# Designing a minibinder against a bacterial four-helix bundle

The target is a bacterial four-helix bundle protein, or possibly one domain of it. The site is a mostly helical surface where leucines and tyrosines lie among acidic and polar side chains.

Target sequence: MEIVRIVYHLTKNWPREEMYGLTAQIRRAAVSIPANLAEGVGRGGPGEIGRFAQIALGSLYELDTLLYLGVELKYVPQTEVMPVRDRLTTLAKRISSFIRYQEDRK

Starting 93-residue binder: GPSPDRRELYRVRRAFRRLRSRRAAIRFIARELRRTRSPLARLYLFHQIYLRGLSPEFRREFVAEVRRTGAPPEEVREVMREVEEEIRRARRR

Predicted complex (target, then binder):
């Protein structure tokens, strides 16, 4: 199941005033993760792959942070966010390891 | 328009996302935690520390950057107490 799909679902009923604020920012962050990983692969070479992996990791951290704020603001219960954040934690570790692998090859 | 708290969050987020080095990020977080009173902006910044991990090396660098803002020793200690409290809170969520 794709993180993007889950994030769109979790934010579906957030307050209307957030449509161009937090909801848009969270959804954009979610989309940026796979987009930047794919861009790195498409450009080729370990330097480019590593660079775009770092951008993806930044977007992942942004997504996690905005979900955390959403729980604080009571827009979504923690119990619904926890599975997504667990998946983000796992993905972050895989991306970080991949970045270190690319840097070791330089 | 968005509340003052939301505006401050968006300002901090936009500025933080443009930063390109670890040192610049640590310096920015240290400066903004001393400056902003916005609860959402502060939570955003604390969580960025949490996600990166408060290693002994990170802690030393962060303390140095808080000191560079002109913070006296008691304010440095208070900032660090706040950071550690929010990291503990983030771990429970």
């Amino acid at each position: 199941m794709e993180i993007v799909r889950i994030v769109y679902h979790l934010t579906k009923n957030w307050p209307r005033e957030e449509m161009y604020g937090l909801t848009a920012q969270i959804r954009r962050a979610a989309v940026s993760i796979p987009a930047n990983l794919a861009e790195g692969v498409g450009r080729g070479g370990p330097g480019e792959i590593g660079r775009f992996a770092q951008i993806a990791l930044g977007s992942l951290y942004e997504l996690d942070t905005l979900l955390y704020l959403g729980v604080e603001l009571k827009y979504v219960p923690q119990t619904e966010v926890m599975p997504v954040r667990d998946r983000l934690t796992t993905l972050a570790k895989r991306i970080s390891s991949f970045i270190r692998y690319q840097e070791d090859r330089k | 328009g968005p509340s003052p708290d939301r505006r401050e969050l968006y300002r901090v987020r936009r500025a933080f996302r443009r930063l390109r080095s670890r040192r610049a990020a640590i310096r920015f977080i240290a400066r903004e935690l001393r400056r902003t009173r916005s609860p959402l902006a502060r939570l955003y910044l604390f969580h960025q520390i949490y996600l990166r991990g408060l290693s002994p090396e990170f802690r030393r660098e962060f303390v140095a950057e808080v000191r560079r803002t002109g913070a006296p020793p008691e304010e440095v200690r208070e900032v660090m107490r706040e950071v550690e409290e929010e990291i503990r809170r983030a771990r429970r969520r």

All structures and binding effects described here are computed, and none is measured. Every substitution is made in the binder, and each mutant is compared with the incumbent, the best design so far. Residues belong to the binder unless labelled as the target's.

## Position 44 and the surrounding contacts

Q: What does Y44F do in helix 3?

A: The mutant is predicted to bind far worse. Y44 hydrogen-bonds to target E62 and rests against target E62 and T65, whereas phenylalanine keeps only the T65 contact. In these surroundings, the acid probably needs the hydroxyl as a partner.

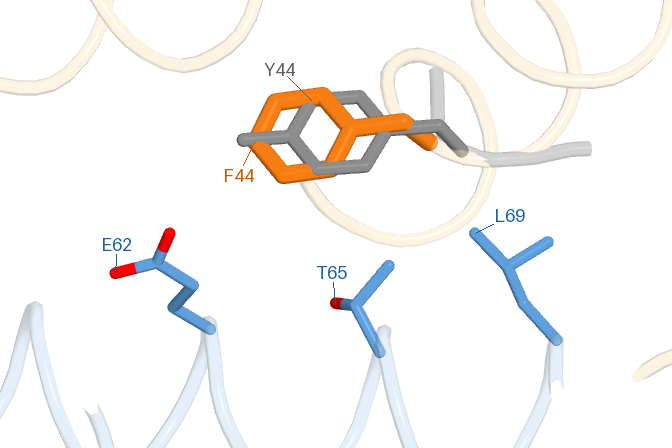
Y44F near target E62, T65 and L69, with the old side chain gray, the new one orange and target residues blue. These views use one predicted model apiece and draw its polar contacts as dashes; the description keeps to bonds found in a majority of the models.

Q: What about R6Y, Y44Q, R89N and R93V together?

A: The predicted effect is strongly negative, and the mutant cannot be placed reliably. It gives up the arginines that pair with target E18 (R6, helix 1) and E72 (R89, helix 5, and terminal R93), along with Y44. Lost charge pairing is a plausible cause.

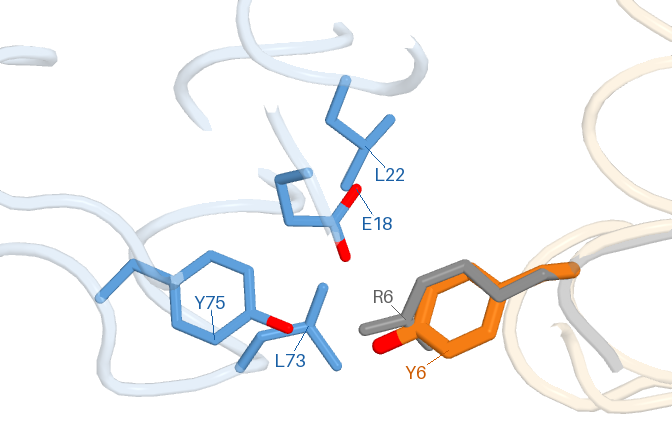
R6Y, overlaid on the earlier pose, near target E18, L22, L73 and Y75.

Q: How do R6L, L9I, L40D and Y44E fare?

A: They are predicted to bind much worse, with no dependable pose. In the incumbent, L9 (helix 1) and L40 (helix 3) touch target L69 and L73. Acids at 40 and 44 would probably suit neither target L73 nor E62, and L6 cannot form R6's salt bridge.

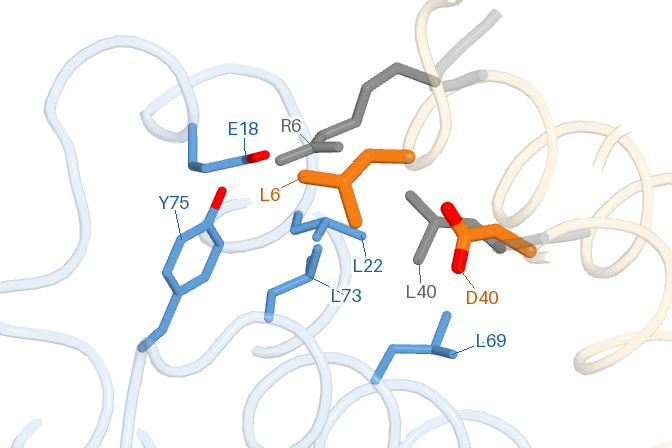
R6L and L40D, overlaid on the earlier pose, near target E18, L22, L69, L73 and Y75.

Q: What follows from R13M, A25I, Y44F and E86V?

A: This mutant is predicted to bind better and becomes the incumbent. In helix 1, methionine loses R13's polar bonds to target Q25 and E62 but lies against both and reaches target L66. R17 takes over those bonds, which may explain why F44 is now tolerated. V86 (helix 5) grazes target Y68, and I25 (helix 2) makes no lasting contact. No single substitution can be credited.

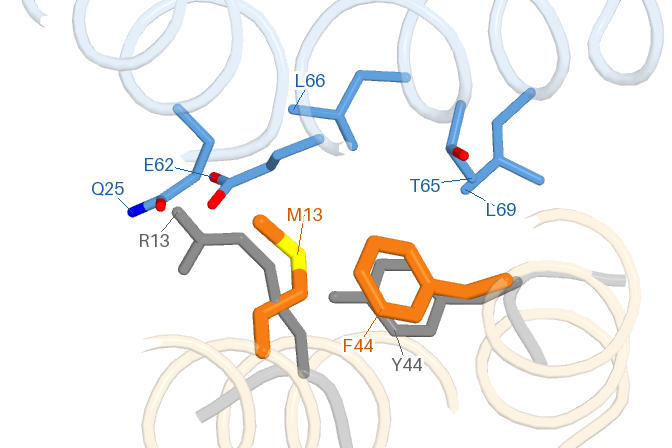
R13M and Y44F near target Q25, E62, T65, L66 and L69.

## Helices 3 and 4

Q: What is the effect of V66L in helix 4?

A: The predicted effect is positive, and L66 is carried forward. Neither side chain touches the target steadily. Near the binder's end, R92 gains a backbone hydrogen bond to target Q78 while R93 leaves target M82. The benefit is presumably indirect, perhaps through the binder's own packing.

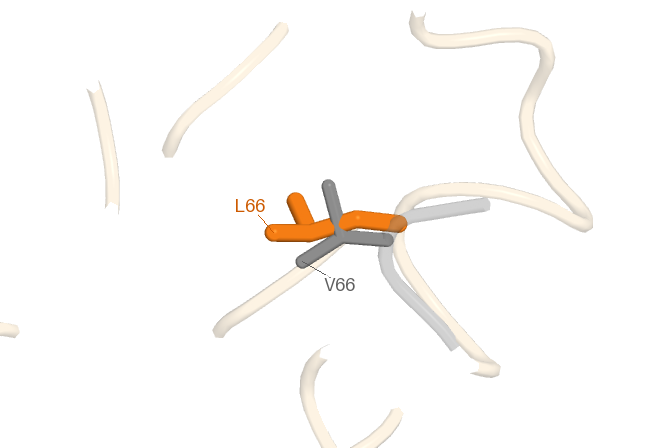
V66L, with no target residue close enough to draw.

Q: What happens with L40I, H47E and Q48N in helix 3?

A: Binding is predicted to be far worse, and the pose is uncertain. H47 and Q48 both hydrogen-bond to target T65, and Q48 also to the target Y61 backbone. The shorter asparagine may not reach, while E47 would bring an acid near target D64. I40 also reshapes the contact with target L73.

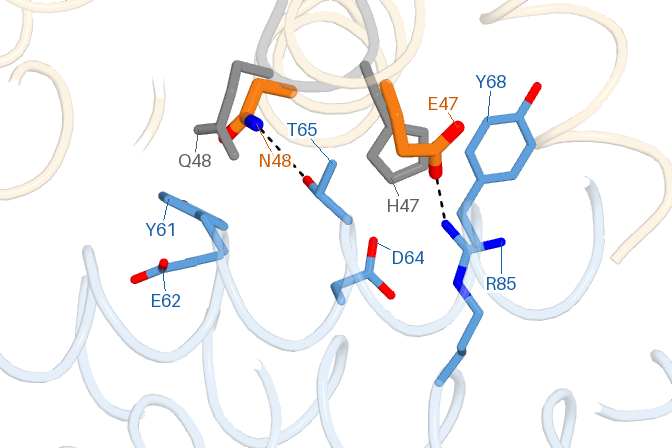
H47E and Q48N near target Y61, E62, D64, T65, Y68 and R85.

Q: And L51Y, further along helix 3?

A: Its predicted effect is strongly negative. Like leucine, tyrosine sits against target Y61 and D64, and it adds a hydrogen bond to the latter. However, Q48 loses its bond to the target Y61 backbone, and R6 and R92 lose contacts too. The ring may shift how the binder sits.

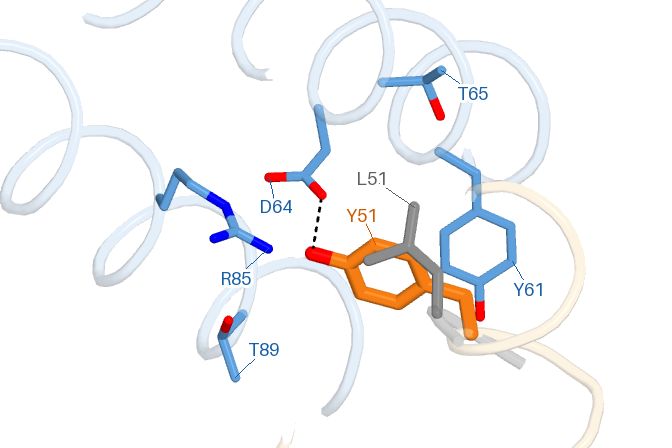
L51Y near target Y61, D64, T65, R85 and T89.

Q: What does L40K do?

A: The mutant is predicted to bind worse. Lysine still touches target L73, but L9 loses target L69. A charged side chain probably suits this pair of leucines less well.

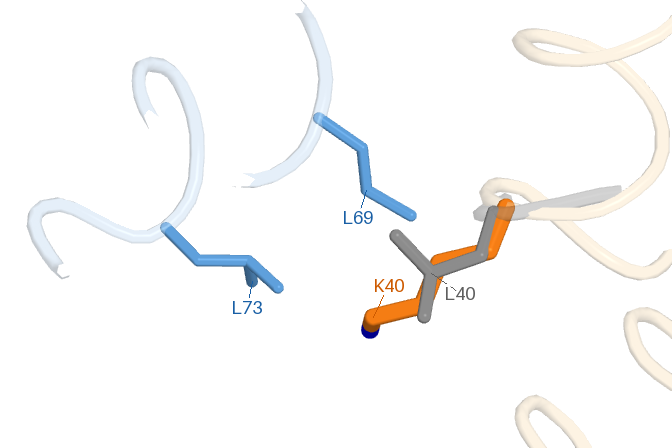
L40K near target L69 and L73.

Q: What comes of F46Y, L54K and S55D, in helix 3 and the following loop?

A: The predicted effect is positive, making this the new incumbent. None of the old residues contacts the target steadily, and of the new ones only K54 brushes it, at T89. Elsewhere, Q48, V86 and R89 settle against target Y61, Y68 and E72, respectively. This suggests an indirect gain whose source is not isolated.

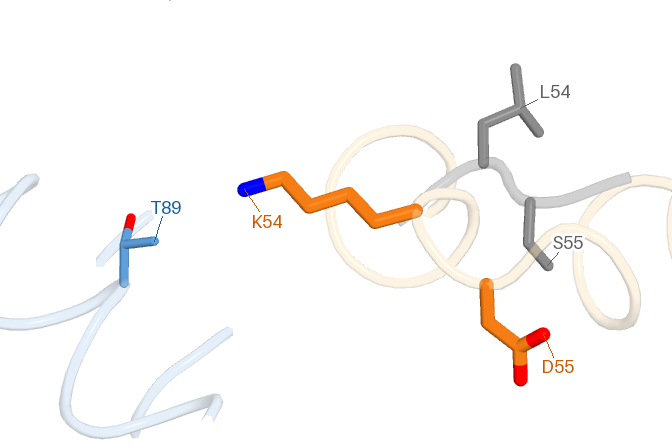
L54K and S55D near target T89, with the old binder overlaid on the new pose.

## The flanking helices and the central contacts

Q: How does Y10V fare in helix 1?

A: It is predicted to bind worse. Y10 covers target G21 and Q25 and hydrogen-bonds to the target L22 backbone. Valine only skims the first two and has no hydroxyl, so it is probably too small for this spot.

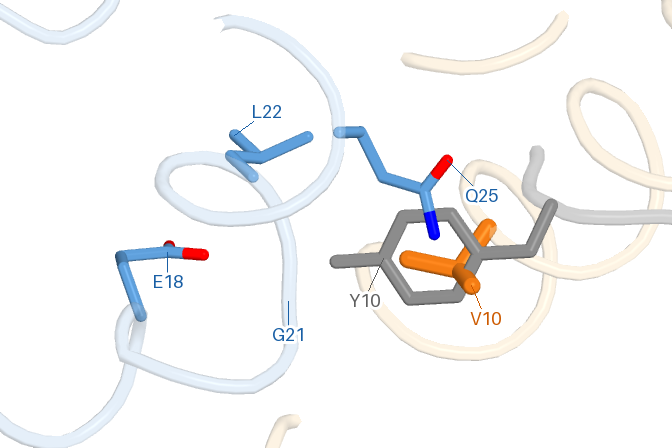
Y10V near target E18, G21, L22 and Q25.

Q: What about Y50M and L51E in helix 3, with A90V in helix 5?

A: The predicted effect is large and negative. E51 keeps leucine's contact with target Y61 but puts a negative charge beside target D64, a likely source of repulsion. V90 reaches target R85 but lacks A90's backbone bond to target Q78. Position 50 only grazes target R85 either way.

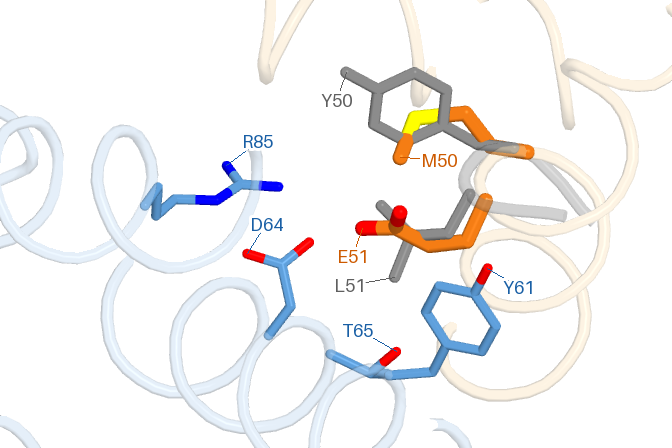
L51E and Y50M near target Y61, D64, T65 and R85.

Q: What do H47Y, V86Y and R89K do?

A: This mutant is predicted to bind much worse. Y47 exchanges histidine's hydrogen bond to target T65 for bonds to target D64 and R85. Y86 makes less contact with target Y68 than valine does, and K89 loses arginine's salt bridge to target E72. Any of these losses could contribute.

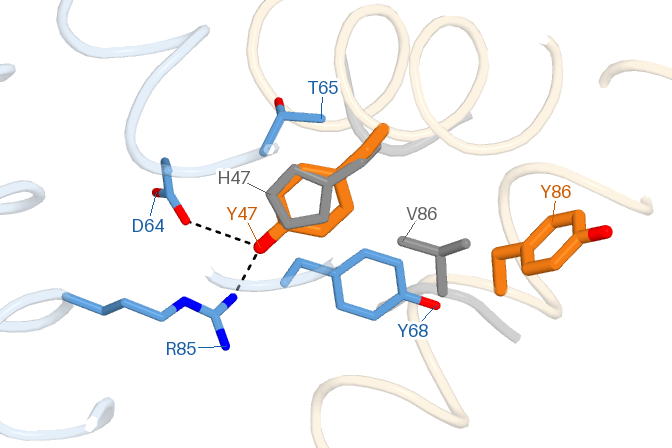
H47Y and V86Y near target D64, T65, Y68 and R85.

Q: How does the combination of Y10V, R20E, A90I and R92I fare?

A: It is predicted to bind far worse. In the loop after helix 1, E20 trades R20's contact with target I55 for a salt bridge to target R51. Positions 90 and 92 both lose backbone bonds to target Q78, and V10 scarcely reaches target Q25. The new charge pair apparently cannot compensate.

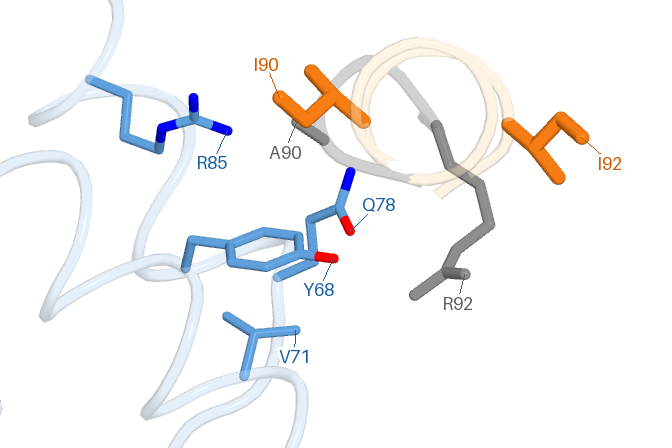
A90I and R92I near target Y68, V71, Q78 and R85.

Q: What does H47F do alone?

A: The predicted effect is strongly negative. Phenylalanine lies against target D64, T65 and Y68 as histidine does, but cannot hydrogen-bond to T65. Since Y47 also lacks that bond, histidine's compact polar ring seems to matter.

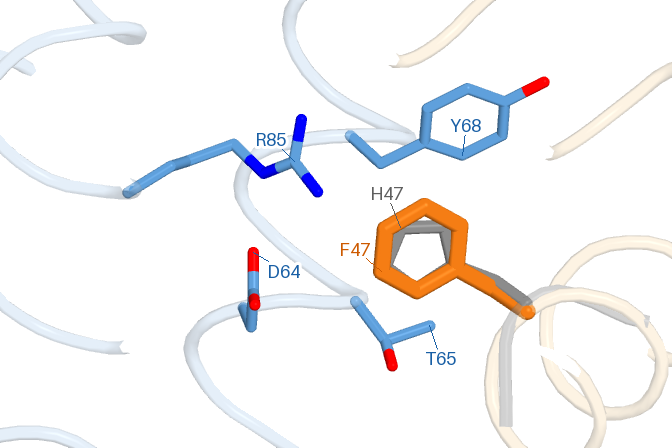
H47F near target D64, T65, Y68 and R85.

Q: And L43Y, one helical turn earlier?

A: Binding is predicted to be much worse. Leucine touches target L69, while tyrosine spreads across target Y68, L69 and E72. Meanwhile, L9 loses target L69, and H47's hydrogen bond moves from target T65 to D64. The larger ring probably displaces its neighbors.

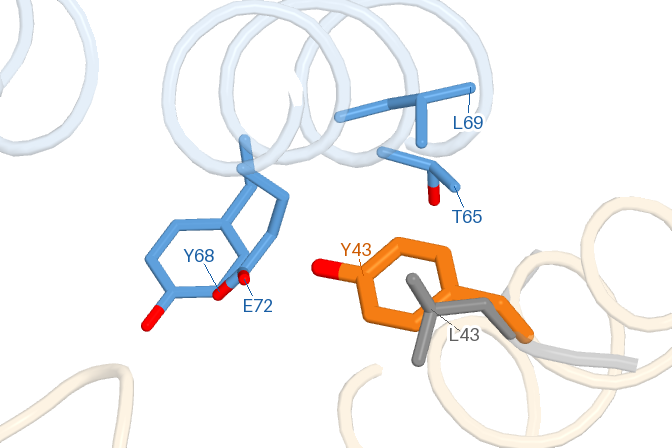
L43Y near target T65, Y68, L69 and E72.

## Helix 1 and its partners in helix 3

Q: What results from R17A, R20F, F44L and K54E?

A: The mutant is predicted to bind worse. Alanine loses R17's bonds to target Q25 and E62, which may outweigh removing a positive charge near target R28. F20 keeps the contact with target I55, L44 adds target L69 to T65, and E54 leaves target T89.

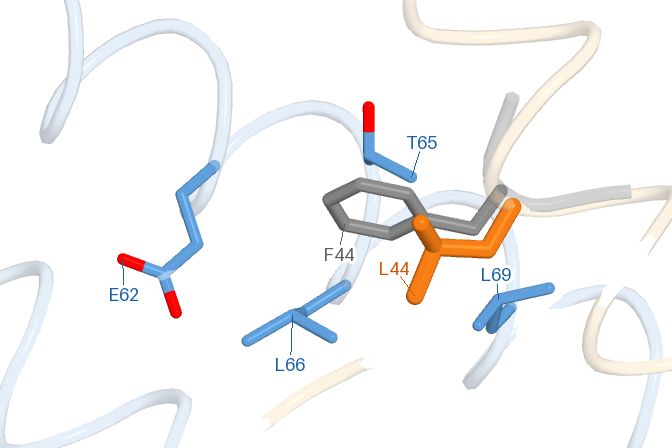
F44L near target E62, T65, L66 and L69.

Q: What about L9K, R17H, R20M and F44L?

A: The predicted effect is strongly negative, and no reliable pose emerges. Lysine would put a charge by target L69, and histidine is unlikely to replace R17's salt bridge to target E62. What M20 and L44 do at target I55 and T65 is unknown.

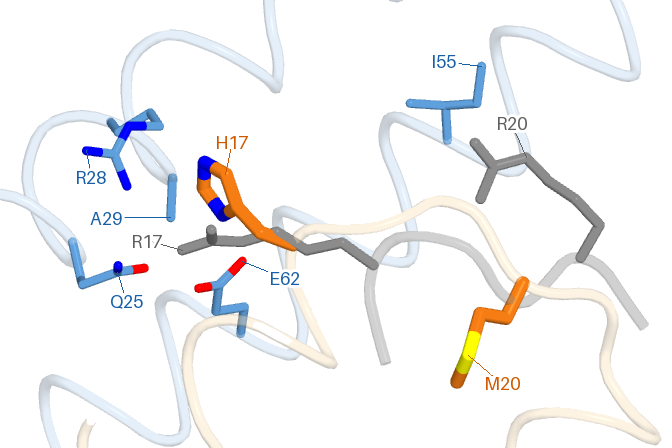
R17H and R20M near target Q25, R28, A29, I55 and E62.

Q: How do L9F, R20K and L51R fare?

A: They are predicted to bind far worse. F9 adds target L22 to its L69 contact, and R51 gains a salt bridge to target D64, while K20 loses target I55. The cause is unclear, though neither this nor the earlier replacements of L51 improve the prediction.

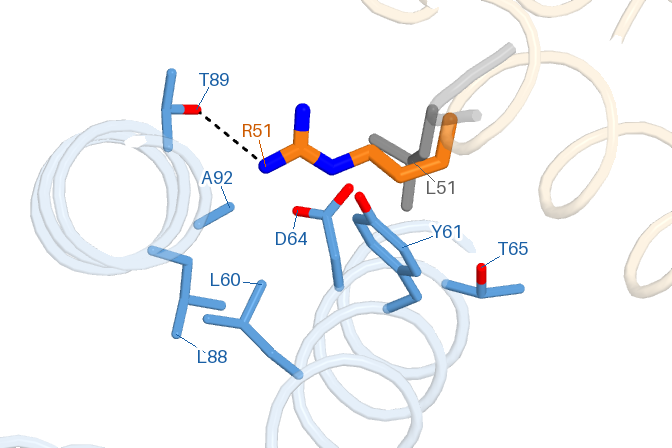
L51R near target L60, Y61, D64, T65, L88, T89 and A92.

Q: What is the effect of M13H?

A: The predicted effect is negative. Histidine keeps methionine's contacts with target Q25, E62 and L66 and adds a hydrogen bond to E62, but R17 loses its salt bridge there. The two may compete for the same acid.

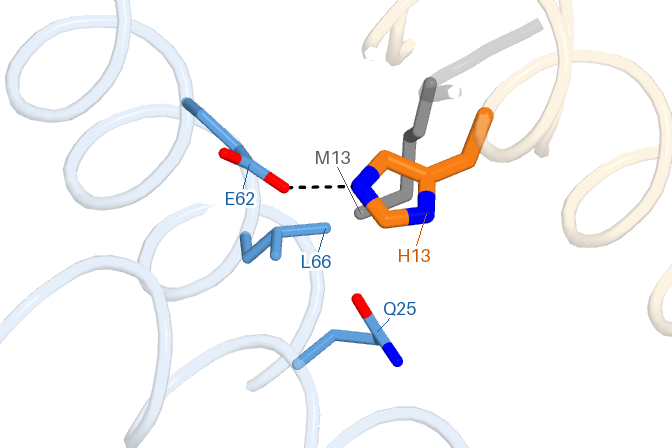
M13H near target Q25, E62 and L66.

## What the target wants

The best design carries R13M, A25I, Y44F, F46Y, L54K, S55D, V66L and E86V. It is predicted to bind far better than the starting binder, with a confidently modelled interface.

Final sequence: GPSPDRRELYRVMRAFRRLRSRRAIIRFIARELRRTRSPLARLFLYHQIYLRGKDPEFRREFVAELRRTGAPPEEVREVMREVEEVIRRARRR

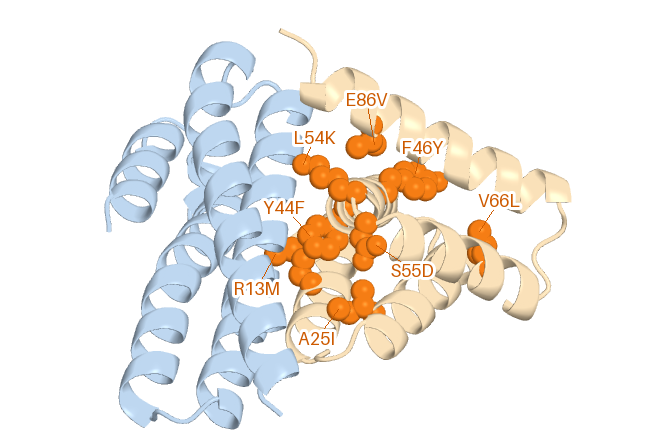
The final complex, with the target pale blue, the binder pale orange and side chains that differ from the start as orange spheres.

The predictions favor a polar center in helix 3, with H47 and Q48 hydrogen-bonded to target T65. Around it they favor leucines: L51 against target Y61, L43 and L9 against target L69, and L40 near target L73.

In helix 1, they favor a large polar ring at position 10 and methionine over histidine at 13. Arginines at 6, 17 and 89 pair with target E18, E62 and E72, though these are only changed in combinations. F44 appears acceptable when R17 partners target E62. V86 and A90 cover target Y68, and the backbone at 90 and 92 holds target Q78.

The predictions argue against six-membered rings at 43, 47 and 51, acids beside target D64, and charges against the target's leucines. An added hydrogen bond is not enough when it comes at the expense of neighboring contacts.